# Minibinder edits against PTS sugar transporter subunit IIA

The target is PTS sugar transporter subunit IIA from a Myxococcota bacterium.

Target sequence: MNLRKVLKKSNICVNLSGKDKPAVLGELLDVIMAGGAVKDRDAAYRALIEREEKMSTGMELGIAIPHARTDAVSDLQVAIGVHPTGIDFNSLDGAPCRIFIMTLAPTGRAGPHIQFIAAMSGIFSDPQKRESILNAKSAGEALSVLL

Starting binder: MKREEIKKKEGPEPGLRIRVFKEGDIILYLIYNEDSDTWLLIEEDEDKNLYISFLTEEEAKEYLQ

All structures and effects on binding described here are computed, not measured.

## Y29R+E44D+L50K

In the starting binder, which is the first template, Y29 rests on target I114 and E44 forms a salt bridge with target R69. L50 contacts target H113 and I114, while its backbone hydrogen-bonds to target R51 and H67. The modelled interface deteriorates sharply, and no reliable pose emerges. Placing charges against nonpolar I114 is a plausible cause, although the edits cannot be separated.

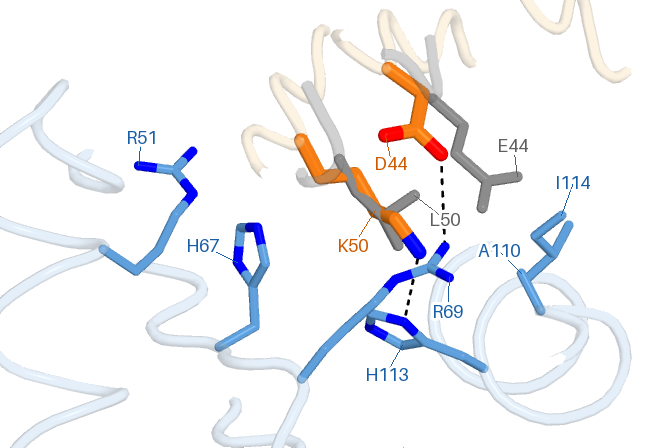
L50K and E44D near target R51, H67, R69 and I114, with old side chains gray, new ones orange and target residues blue. Dashes in these pictures mark polar contacts in a single prediction; the text counts only contacts that most of the models share.

## Y51F

Binder Y51 lies against target R51 and M55. The mutant is inferior by the score. Phenylalanine keeps both partners, but binder L40 loses target I117 and A118, and binder F54 loses target S121. Removing the hydroxyl may shift how the binder sits.

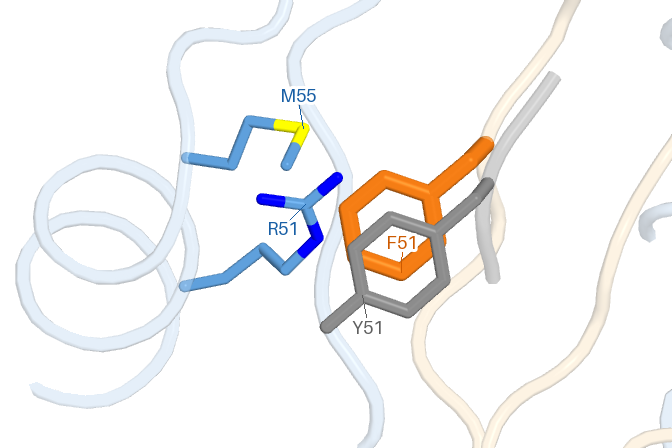
Y51F beside target R51 and M55.

## Y29N+I31V+L50I

Binder Y29 touches target I114, I31 touches target A118, and the L50 side chain meets target H113 and I114. The modelled interface deteriorates. I50 adds packing against target H67 and I117 but loses the backbone bond to target R51. N29 only grazes the target and V31 disengages, so the smaller side chains may cover this helix too thinly.

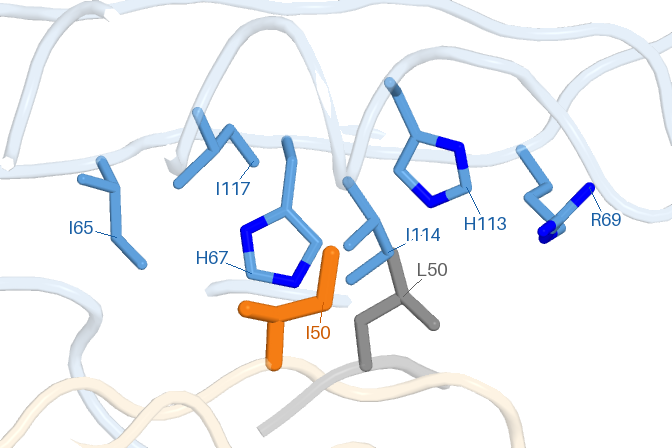
L50I among target H67, H113, I114 and I117.

## K48E

Binder K48 leans on target R69 and hydrogen-bonds to it through the backbone. The score is essentially unchanged, and the template stays. E48 forms a salt bridge with R69 and a hydrogen bond to the backbone of target G108. Hydrogen bonds lost at target A118 and S125 may cancel these gains.

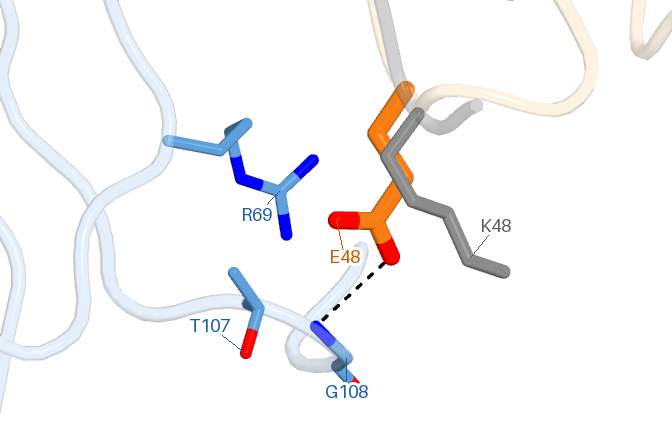
K48E with target R69, T107 and G108.

## E13M

E13, in a binder loop, contacts target M1 and Q115 and hydrogen-bonds to the M1 backbone. By the score, methionine is inferior. It reaches target M1, L3 and A119, but binder N33 and S36 lose their hydrogen bonds to the target, which may outweigh the new nonpolar contacts.

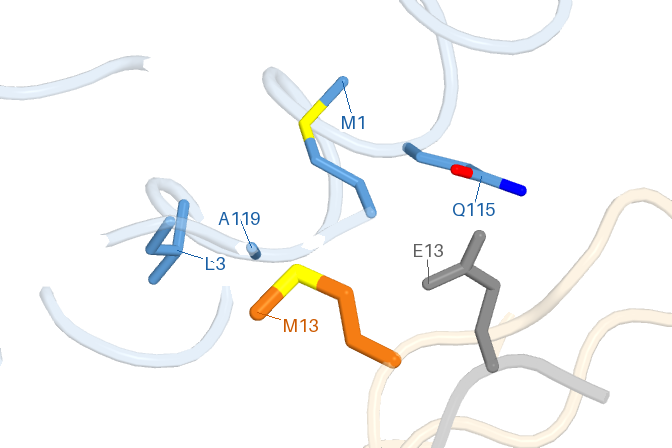
E13M near target M1, L3, Q115 and A119.

## D35N+S36T+F54W

Binder D35 has no persistent partner, the S36 backbone bonds to target S125, and F54 touches target M59, S121 and F124. The mutant is about level with the template and is not retained. N35 stays unengaged, T36 hydrogen-bonds to S125, and W54 spreads across the target's M59–I63 loop. Losses at binder N33 and L40 may offset the broader contact.

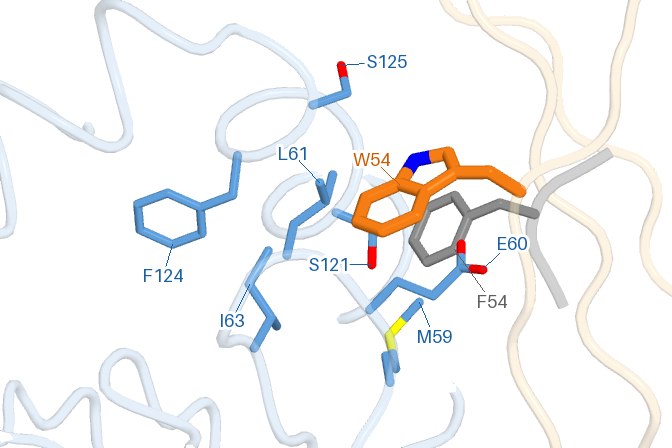
F54W between the target's M59–I63 loop and S121, F124 and S125.

## Y29K

The ring of binder Y29 covers target I114. With lysine, the modelled interface deteriorates. K29 merely brushes target A110 and I114, and binder I31 loses target A118. A flexible, charged chain probably suits this hydrophobic patch less well than a ring.

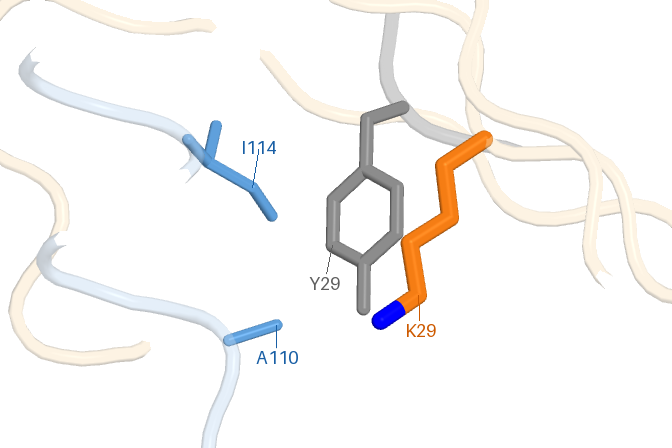
Y29K beside target A110 and I114.

## F54W

Binder F54, which contacts target M59, S121 and F124, now changes alone. The modelled interface improves, and this mutant becomes the template. W54 meets target M59, E60, L61, I63, S121 and S125, its larger ring apparently bridging loop and helix. Binder N33 again loses its hydrogen bonds, which suggests that D35N, S36T or their combination masked the benefit earlier.

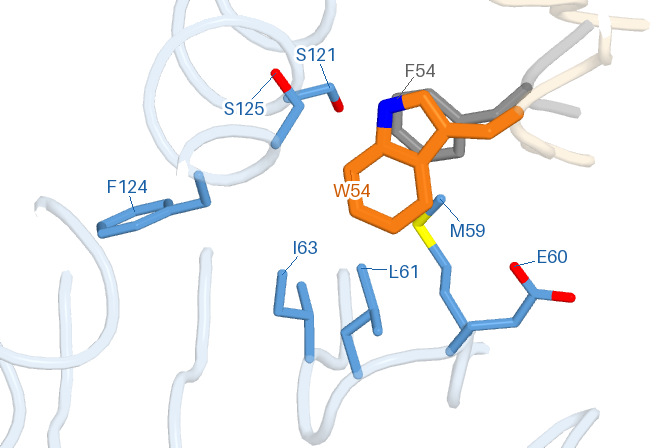
F54W with target M59, E60, L61, I63, S121 and S125.

## L50I

Binder L50 sits against target H67, H113 and I114, with backbone bonds to target R51 and H67. The mutant is far inferior by the score and cannot be placed with confidence. Isoleucine branches closer to the backbone and may fit poorly here. The earlier combination containing I50 did keep a pose, so the cost seems to depend on context.

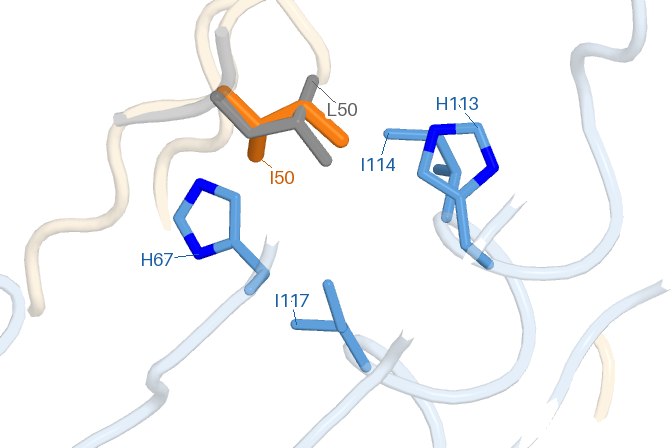
L50I facing target H67, H113, I114 and I117.

## I42T

I42, on a binder strand, contacts I114 and I117 of the target helix. The modelled interface deteriorates severely, leaving no dependable pose. Smaller, polar threonine probably cannot sustain this hydrophobic packing.

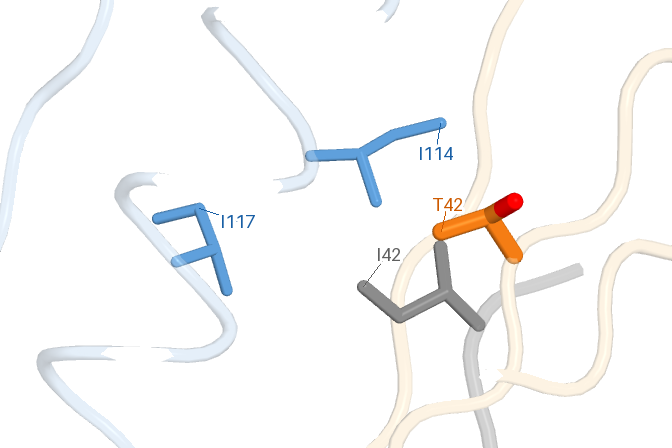
I42T opposite target I114 and I117.

## E10P

E10, on the binder's first strand, makes no lasting target contact. Proline is superior by the score and joins the template. P10 settles against target I114 and Q115. Its ring offers nonpolar surface and may also restrain the following loop.

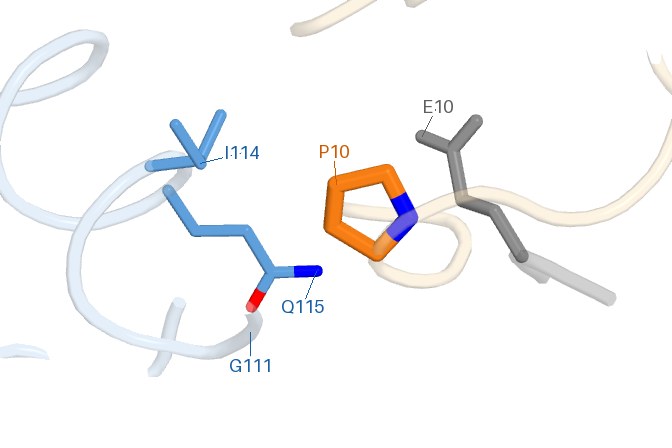
E10P near target G111, I114 and Q115, with the old binder superposed on the new pose.

## E13L+S53D+W54F

Binder E13 contacts target M1 and Q115, S53 skims target M59, and W54 spans the target's loop and helix. The score hardly moves, so the template is kept. L13 still touches M1 and Q115, D53 is unengaged, and F54 keeps only target S121. Leucine, or contacts gained at binder positions 48–50, may compensate for the smaller ring.

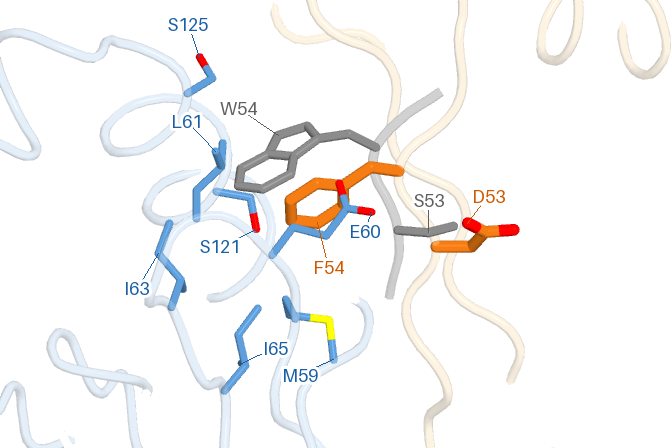
W54F and S53D near the target's M59–I65 loop, S121 and S125.

## E13L+L16E+S36T

Binder E13 engages target M1 and Q115. L16 lightly touches target Q115, A118 and A119, as S36 does target G122 and S125. The modelled interface improves, and all three edits are carried forward. L13 now lies on target A119, G122 and I123, and neighbouring P12 gains target Q115, A118 and A119. T36 hydrogen-bonds to target S125 and contacts target D126, while E16 stays marginal. A closer fit of loop to helix is a likely reason, though no single edit can be credited.

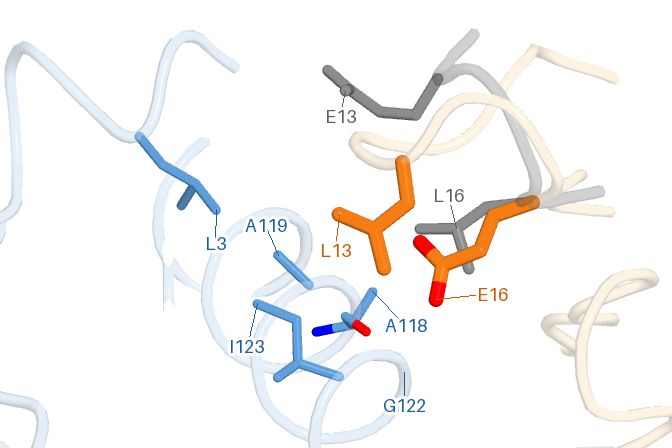
E13L and L16E near target A118, A119, G122 and I123, with the old binder superposed on the new pose.

## W54F

Binder W54 contacts target M59, L61, I63, S121 and S125. The reversion is inferior by the score. Phenylalanine reaches only M59 and S121, supporting the inference that this site favors a broad ring.

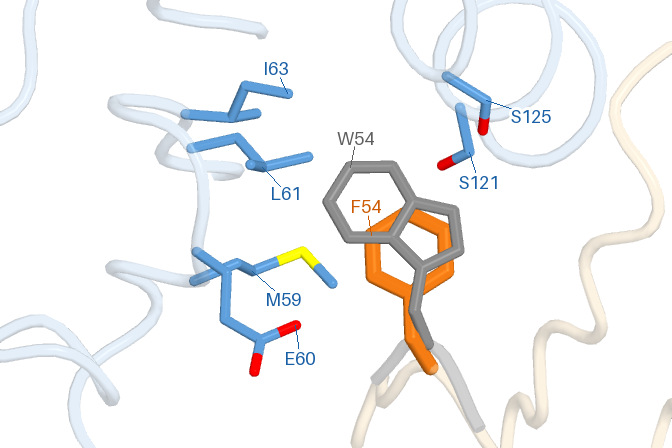
W54F with target M59, L61, I63, S121 and S125.

## Y51Q+S53T+W54G

Binder Y51 rests on target R51 and M55, S53 grazes target M59, and W54 fills the gap between the target's loop and helix. A large deterioration of the modelled interface follows. Q51 keeps only M55, T53 remains peripheral, G54 has no stable contact, and binder T36 loses its bond to target S125. Removing both aromatic rings is the probable cause.

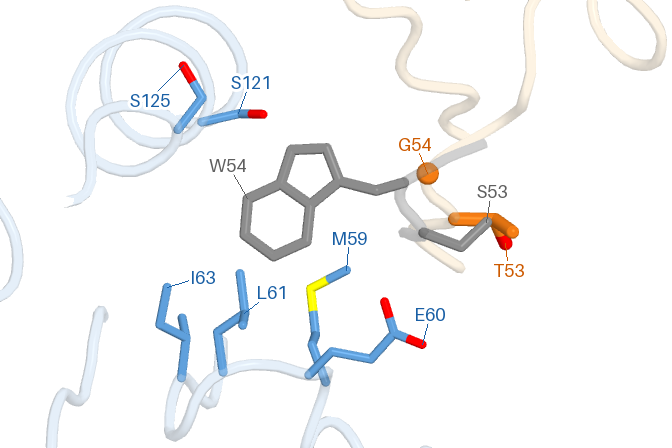
W54G and S53T near target M59, L61, I63 and S125.

## E16D

Binder E16 makes only faint contact with target A118, A119 and G122. The shorter acid is inferior by the score. D16 loses touch with the target, while binder L40 regains target A118. These small changes do not clearly explain the result.

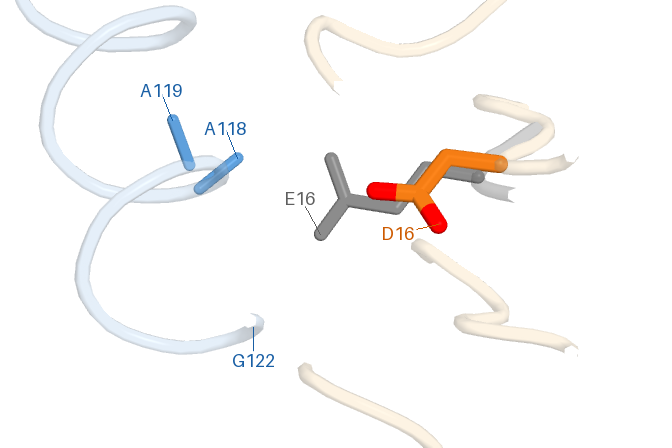
E16D opposite target A118, A119 and G122.

## P12S

P12, in the binder loop, nestles against target Q115, A118 and A119. The modelled interface deteriorates. S12 holds none of these, and binder L13 loses target G122, although binder P10 and G11 gain contacts. Proline probably supplies both packing and loop rigidity.

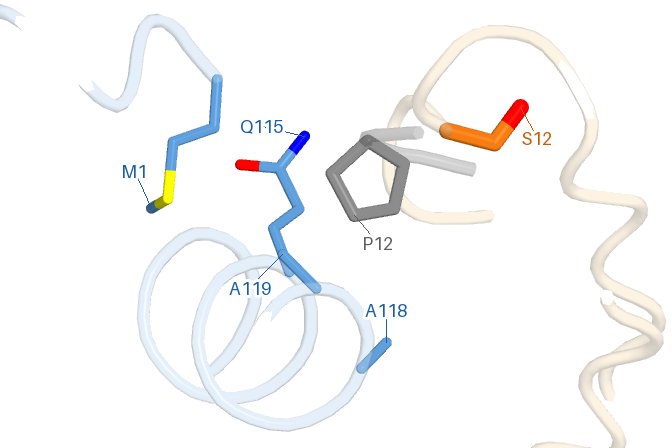
P12S beside target M1, Q115, A118 and A119.

## S53R

Binder S53 sits at the edge of target M59. Arginine is superior by the score and is retained. R53 only brushes target M59 and L92, so the contacts leave the gain unexplained.

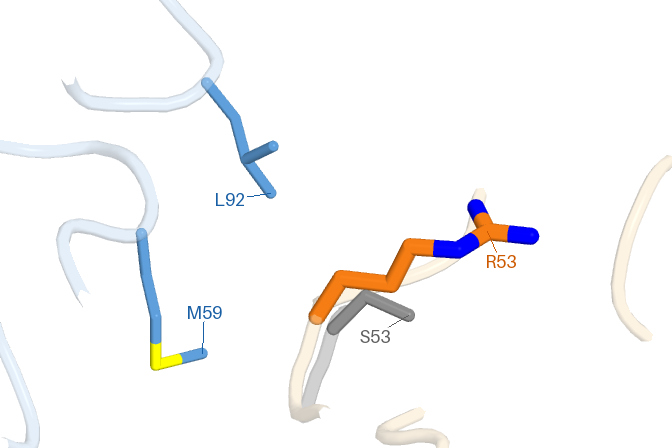
S53R near target M59 and L92.

## E10P+E13L+L16E+S36T+S53R+F54W

The best design combines these edits and is far superior to the start by the score, with a confidently predicted interface.

Final binder: MKREEIKKKPGPLPGERIRVFKEGDIILYLIYNEDTDTWLLIEEDEDKNLYIRWLTEEEAKEYLQ

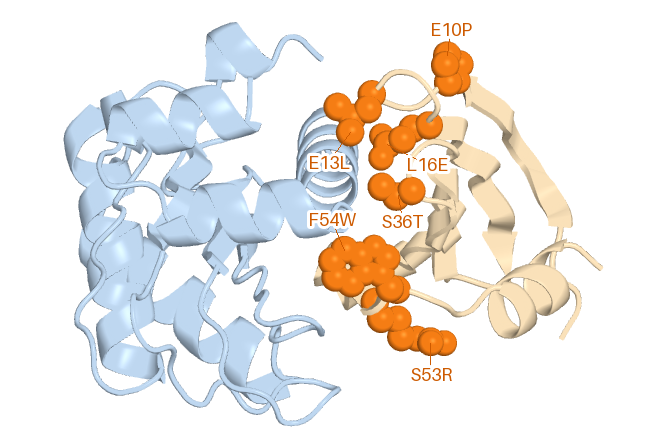
The final complex, with the target pale blue, the binder pale orange and side chains that differ from the start as orange spheres.

The predictions favor nonpolar cover along the target's I114–I123 helix: binder Y29 and I42 around target I114, and binder P12 and L13 around target A119. Proline is also favored at binder position 10, although its direct contacts do not persist in the final model. Binder T36 and T38 supply hydrogen bonds to target S125.

Binder strand 48–54 carries the other half of the interface. Here the predictions favor leucine at 50, with backbone bonds to target R51 and H67, tyrosine at 51, and tryptophan at 54 between the target's loop and helix. Binder I52, never varied, adds nonpolar packing. Arginine over serine at 53 and glutamate over aspartate at 16 are preferences without a clear structural reason.

The models argue against charged or small polar side chains facing target I114, isoleucine at binder position 50, smaller residues at 51 and 54, and loss of P12. A new salt bridge or nonpolar contact need not improve predicted binding when hydrogen bonds are lost elsewhere.